# Fitting a minibinder to the methionine patch of a YtkA-like protein

A methionine sits in a loop of the target, a YtkA-like protein from Pseudomonadota, offering its flexible, oily side chain to a binder. Around it lie a second methionine, a leucine and several acidic aspartates.

Target sequence: MFRLTLAALISLASPAVADRIIADANCAPTEIDLRFNCEFNLTQNGVPVEGASFTIKPDMPSMPMAHNIPPVPADITERPGAYVAVLDLQMLGDWTLTLDVSAPRRDRIVLSQIFDDAASDHLPTEHSGHSSD

Starting binder, 87 residues: DEFDEGYPPEERRRRQRIRFREYLRRFLRKYGLPEEEVFRYLDENPAVEDKLIRQFVYLEKLHREGLITEEQMEDHMLWLLRRAVGV

Modelled complex:
């Protein structure tokens, strides 16, 4: 007369950490000072995440109380997993972008992004022009 | 900004540039940076200077309002100069 009740620890297979959304961002300056066009690419297990709803909140870690930029909603594009937003920043520098995803599942992704005037900040170092001497 | 309120745009710009260059000279000396080379570069690249002035004026405002420390302002100015001028 043995009744082994298998109280197996089944519920601990929470997969929340197994299926994280991965995002990257590519931001380019516009003709308007401190305004950037950003493209976000979201994938999950190598597959584009379509139909996502998320906001982007920029923060400057070096000055945590100096900027209060409200979250910006991302817009869907026709390319699978690709989204766009316009970010209006108050200065150049190292920023974090917090993506707060509400669909297709809740997720929070933090990206580091450098915002500078890439066209002018990458000065040619070997602007030699010195044919000689 | 409180320092520049009430001035026409051209005079406001001139005052900002004077304040910026006075700050920058003290800053470059404090950090041992090449003063003559930096000012020559800005003279040759007025668009670069204009962008630096706008960010300086904003940092100045944040500092005056107590939202950043002088060290935070100086650290950010160093970051800006390294990327804009190459020092």

Every structure here was predicted, and every effect came from comparing computed interfaces, with nothing measured.

The starting binder laid its third and fourth helices across the target's Met91, Met63 and Leu92. A script made each variant by swapping residues in the best design so far, called the reference. Swaps always name binder residues, and the partners they touch belong to the target.

## Around Met91 and Leu92

The first swap was Q55Y. In helix 3, Gln55 had rested against the target's Leu92 and hydrogen-bonded to its backbone. With Q55Y in place, predicted binding rose, and the variant became the reference.

Tyr55 gave up the backbone bond, made one to Asp33, and lay against Asp33, Leu34, Met91 and Leu92. The binder's Leu80 also reached Met91. Tyrosine probably suited this spot because its ring could cover nonpolar side chains while its hydroxyl met an acid.

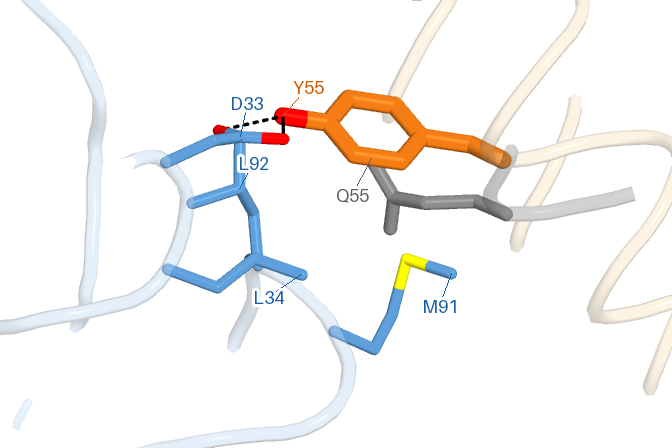
Q55Y, with the old side chain in gray, the new one in orange, and the target's Asp33, Leu34, Met91 and Leu92 in blue. The close-ups each come from a single predicted structure, whose polar contacts are dashed; the text follows the consensus of the predictions, so the two can differ.

Next came K51H/L59A/L80Q. Lys51 had formed salt bridges with Asp117 and Asp121, Leu59 had touched Met63 and Met91, and Leu80 had touched Met91. For binding to the target, the combination was predicted to be severely detrimental, and it was dropped.

The variant could not be placed reliably on the target. Losing a positive charge and stripping nonpolar cover from the methionines could both have hurt.

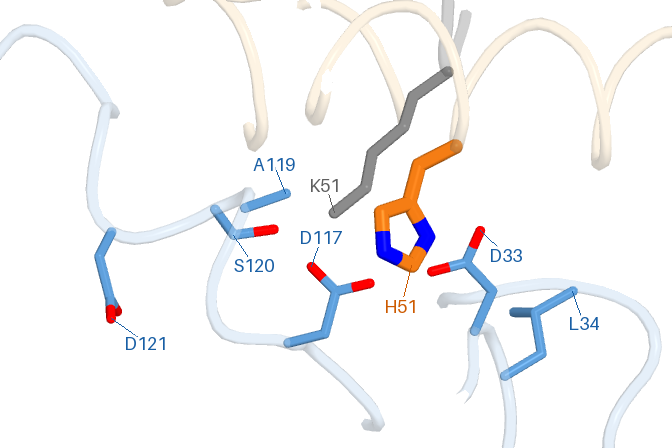
K51H beside the target's Asp33, Asp117 and Asp121.

## The rim near Met63 and His67

In Y58F/L62I/Q72Y, the old Tyr58 had hydrogen-bonded to His67 and leaned on His67, Gln90 and Met91. Leu62 had touched Ala66, and Gln72 had bonded to the backbone of the target's Ser62. So here was the deal with this variant: it was predicted to bind far worse, and the reference stood.

The binder shifted. Phe58 kept its neighbors but lost the hydrogen bond, Ile62 moved to Met63, and Tyr72 met Ser62 and Met63. Fitting a bulky ring at 72 may have displaced the binder, though no swap was tested alone.

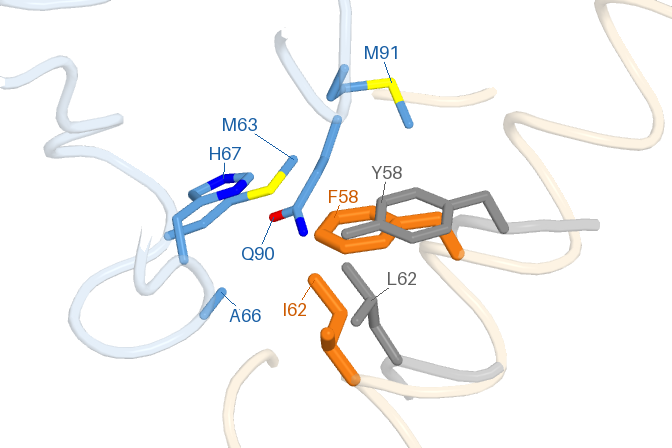
Y58F and L62I among the target's Met63, Ala66, His67, Gln90 and Met91.

L62I/V85Y again replaced the leucine on Ala66, along with a valine that had no lasting target contact. Given these swaps, the variant was expected to roughly equal the reference in binding, and it was not kept.

In a shifted pose, Ile62 only grazed Met63, Ala66 and His67, and Tyr85 found no partner. This suggested that L62I alone did not explain the previous large loss.

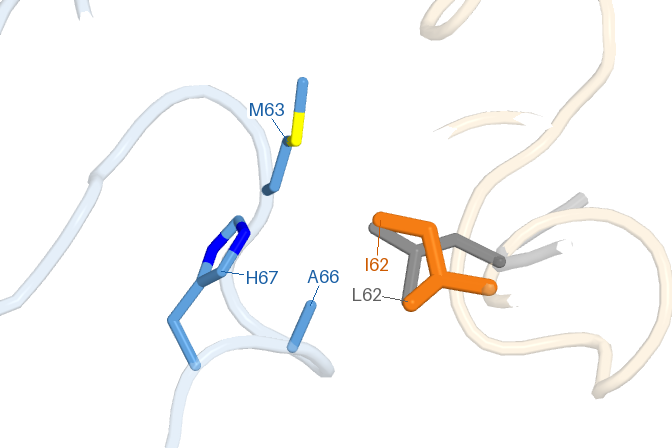
L62I near the target's Met63, Ala66 and His67.

A47R/V48I/Q72V changed Ala47, which had no regular partner, Val48, which brushed Asp121, and Gln72, with its bond to the Ser62 backbone. In the model, these swaps rendered the binder stickier toward the target, and all three were carried forward.

Val72 settled against Met63, while Arg47 and Ile48 made no persistent contact. A compact nonpolar group beside methionine was a plausible source of the gain, but the credit belonged to the trio.

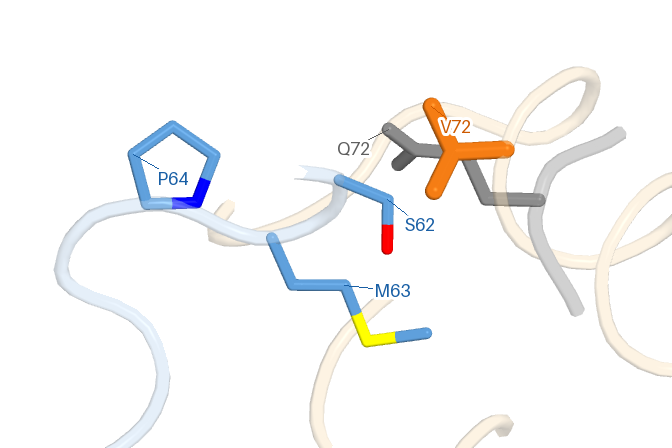
Q72V beside the target's Ser62, Met63 and Pro64.

V72T/V85H altered that valine on Met63 and the unengaged Val85. With the pair in place, computed binding fell, so both valines stayed.

Thr72 still touched Met63, and His85 remained clear of the target, so the contacts alone did not explain the drop. Threonine resembles valine with a hydroxyl in place of a methyl, and that polarity may have suited methionine less well.

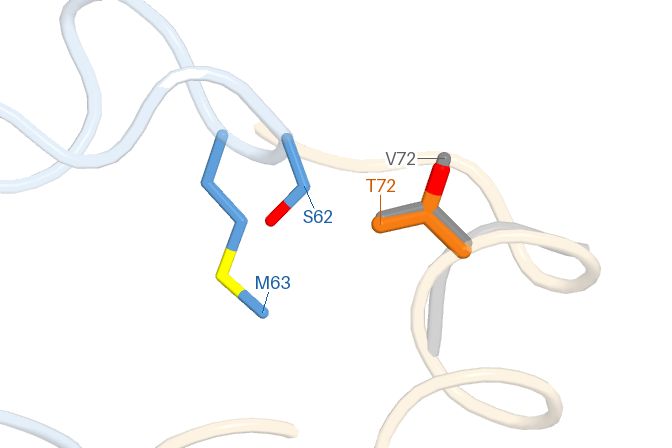
V72T by the target's Ser62 and Met63, with the old binder laid onto the new pose.

## Along helix 3 and its approach

E44Q removed a charge from helix 2, where Glu44 had skimmed the target's Gly129, His130 and Ser131. For predicted binding, E44Q was neutral, and the reference was unchanged. Gln44 held no stable contact, consistent with a position that contributed little.

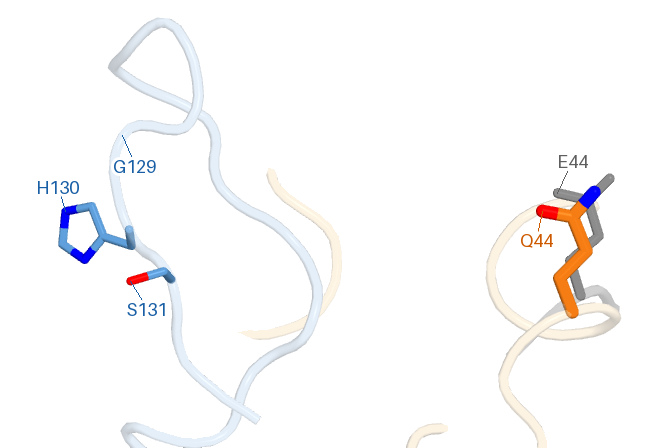
E44Q near the target's Gly129, His130 and Ser131.

N45H/Y58T paired a swap at Asn45, a loop residue off the interface, with one at Tyr58, which had bonded to His67 and also touched Gln90 and Met91. Here was the deal: the variant bound better in the prediction and became the reference.

Thr58 touched only Met91, and His45 just brushed Asp121. Elsewhere, the binder's Arg47 gained contact with Asp121, Ile48 with Ala119 and Lys51 with Asp33, while Leu80 left Met91. A smaller residue at 58 may have let helix 3 settle toward the acidic loops, although His45 could also have contributed.

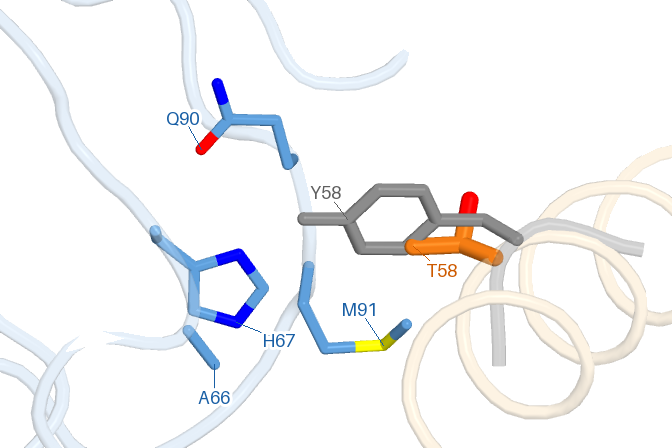
Y58T with the target's Ala66, His67, Gln90 and Met91.

R47E/Y55N replaced Arg47, now against Asp121, and Tyr55, which spanned Asp33, Leu34, Met91 and Leu92. Given these swaps, the variant was expected to fall far short of the reference in binding, and it was set aside.

Asn55 touched Met91 and bonded to the Leu92 backbone but missed Asp33 and Leu34, and Glu47 had no partner. As the binder shifted, its Thr58 gained a bond to Gln90, but Ile48 and Lys51 lost contacts. Both the missing ring and repulsion between Glu47 and Asp121 were plausible causes.

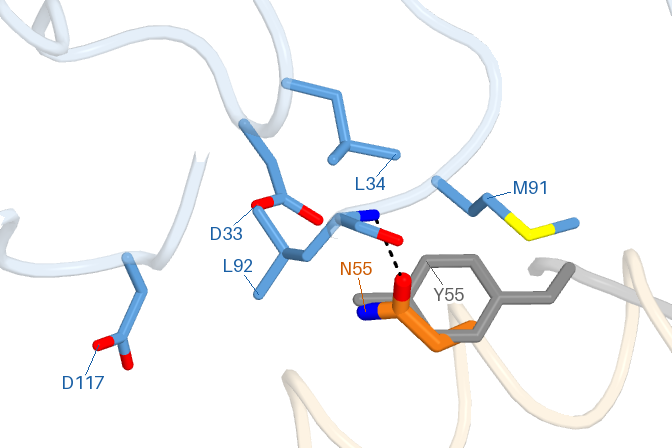
Y55N among the target's Asp33, Leu34, Met91 and Leu92.

## Helix 4 and the aspartate-rich loop

T58L/H76L/A84M changed Thr58 on Met91, Ala84 on Ala118, and His76, which lay against Met63 and Met91 while bonding to the Leu92 backbone. With these swaps in place, predicted binding fell sharply, and none was kept.

No dependable pose emerged. Leucine's side chain cannot make histidine's hydrogen bond, and the larger residues at 58 and 84 may have crowded the interface.

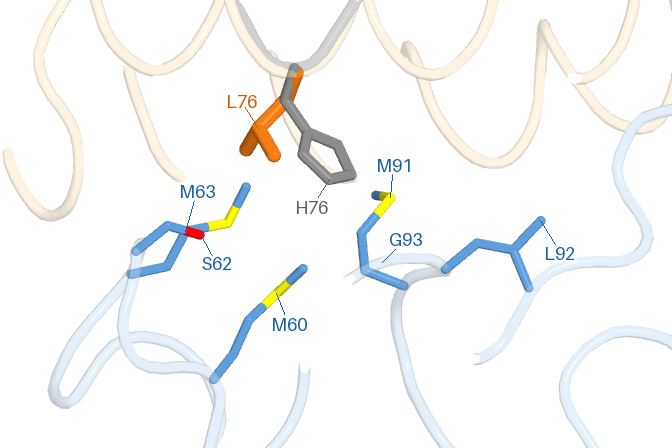
H76L near the target's Met63, Met91 and Leu92, with the variant laid onto the earlier design's pose.

In I48V/V72F/R83Y, the outgoing Ile48 had touched Ala119 and Asp121, Val72 had touched Met63, and Arg83 had formed a salt bridge with Asp116. For modelled binding, the set was strongly detrimental, and it was discarded.

This complex was also too uncertain to interpret. Likely suspects were the loss of arginine's charge and, once more, an aromatic ring at 72.

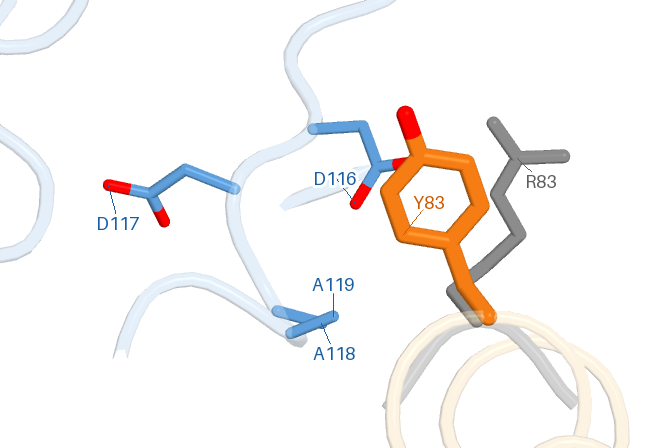
R83Y by the target's Asp116 through Ala119, with the variant laid onto the earlier design's pose.

I48V then appeared alone, trimming the isoleucine on Ala119 and Asp121. The upshot was a variant predicted to bind about the same, so Ile48 stayed.

Val48 kept only Asp121, and the binder's Lys51 lost its salt bridge with Asp117 at no evident cost. That pointed to V72F, R83Y or both as the main trouble in the preceding variant.

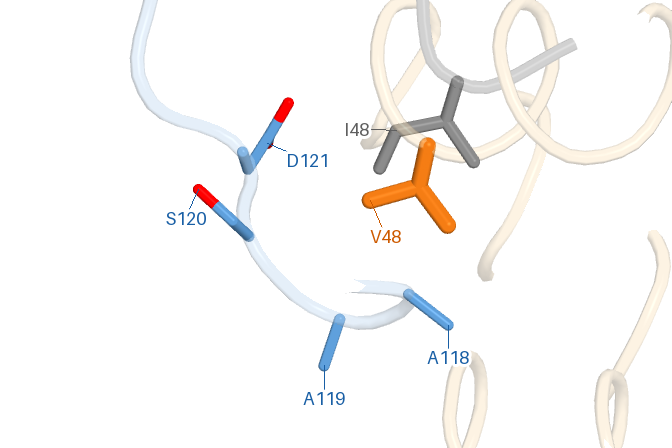
I48V beside the target's Ala119, Ser120 and Asp121.

## The flanks at Asp121 and Met63

R47M/I68V changed Arg47 on Asp121 and the loop residue Ile68 on Met63. Given this pair, the variant was expected to bind less well than the reference, and it was not adopted.

Val68 still reached Met63, but Met47 did not engage the target. The pose shifted, and the binder's Ile48, Lys51 and Trp79 lost contacts along the aspartate-rich loop. Arginine's charge may have helped hold that end down, though the shorter residue at 68 could also have mattered.

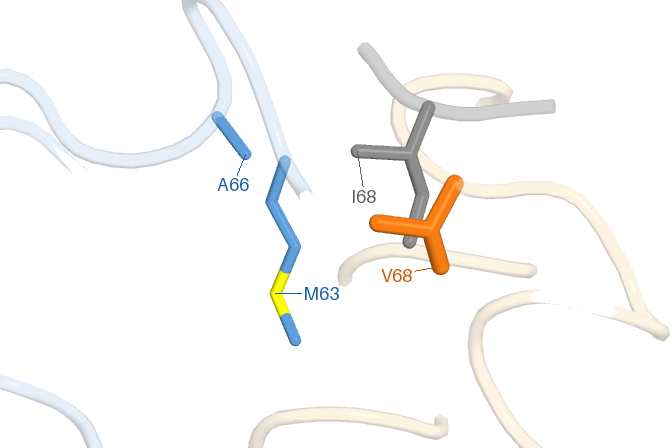
I68V next to the target's Met63 and Ala66.

I48A/L62F/L80V replaced Ile48 on Ala119 and Asp121, Leu62 on Ala66, and Leu80, which by now rested on Leu92. In the prediction, these swaps rendered the binder far less sticky, and the reference remained.

Phe62 spread over Met63, Ala66 and His67, and the binder's Arg54 and His76 picked up contacts. However, Ala48 lost touch, Val80 scarcely reached Met91, and Arg47 and Lys51 lost contacts too. The added packing apparently could not offset shrinking two nonpolar side chains.

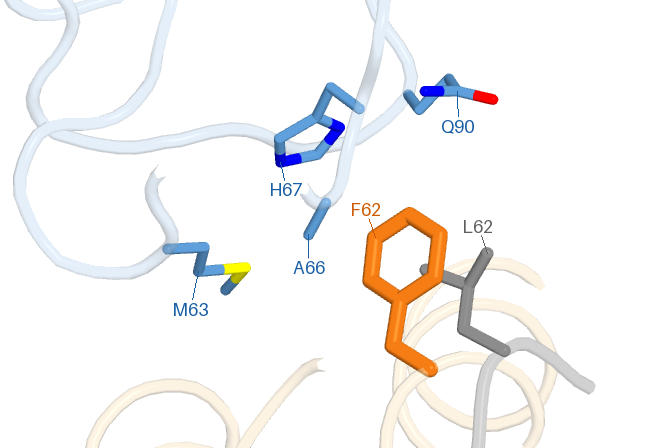
L62F against the target's Met63, Ala66, His67 and Gln90.

## The center of the patch

T58I/L59N/H76F changed three neighbors of the target's Met91. Leu59 and His76 had also touched Met63, and His76 had bonded to the Leu92 backbone. With these swaps in place, computed binding dropped steeply, and the variant was dropped too.

Its position on the target was unresolved. Asn59 would have put a polar amide beside the methionines, and the Phe76 ring could not make the backbone bond. Both variants that replaced His76 fared badly, but both also put a larger residue at 58, leaving the cause open.

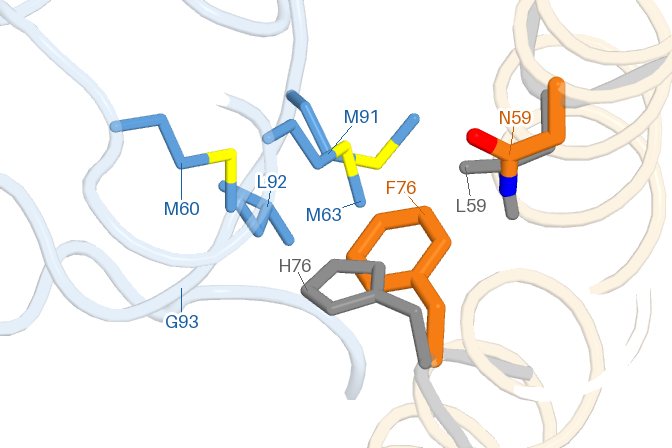
H76F and L59N near the target's Met63, Met91 and Leu92, with the variant laid onto the earlier design's pose.

Y55Q restored the original glutamine in place of the tyrosine that bonded to Asp33 and covered Leu34, Met91 and Leu92. For binding to the target, Y55Q was predicted to be detrimental, so Tyr55 stayed.

Gln55 regained the Leu92 backbone bond and touched Leu34 and Met91, but missed Asp33. The binder's Arg47, Ile48 and Lys51 also lost contacts, suggesting that tyrosine helped seat the start of helix 3.

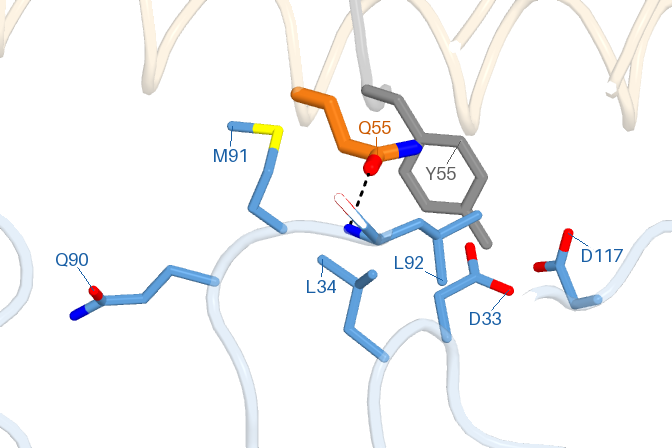
Y55Q among the target's Asp33, Leu34, Met91 and Leu92.

## The whole interface

The best design carried N45H/A47R/V48I/Q55Y/Y58T/Q72V. It had a confidently modelled interface and was predicted to bind far better than the start.

Final binder: DEFDEGYPPEERRRRQRIRFREYLRRFLRKYGLPEEEVFRYLDEHPRIEDKLIRYFVTLEKLHREGLITEEVMEDHMLWLLRRAVGV

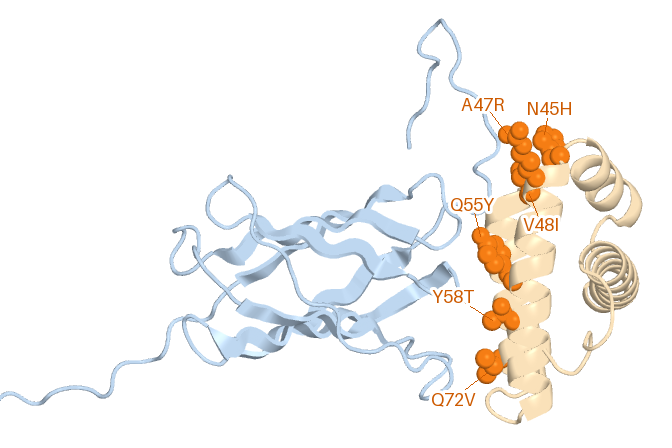
The final complex, with the target in pale blue, the binder in pale orange, and side chains that differ from the start as orange spheres.

The predictions favored nonpolar cover over the target's Met63, Met91 and Leu92, supplied by the binder's Leu59, Ile68, Val72, Trp79 and Leu80. Within that patch sat rings that could both pack and hydrogen-bond: Tyr55, supported by single swaps in both directions, and His76, supported only by combined swaps. Compact residues appeared to suit binder positions 58 and 72, with threonine at the first and valine at the second.

Around the edge, the favored design matched positive charge to acid, with the binder's Arg47, Lys51, Arg54 and Arg83 facing the target's Asp121, Asp117, Asp33 and Asp116, respectively. The predictions argued against a polar amide at 55 and, less certainly because the swaps came in groups, against removing those charges, adding bulk at 58 or 72, or making the nonpolar cover smaller or more polar.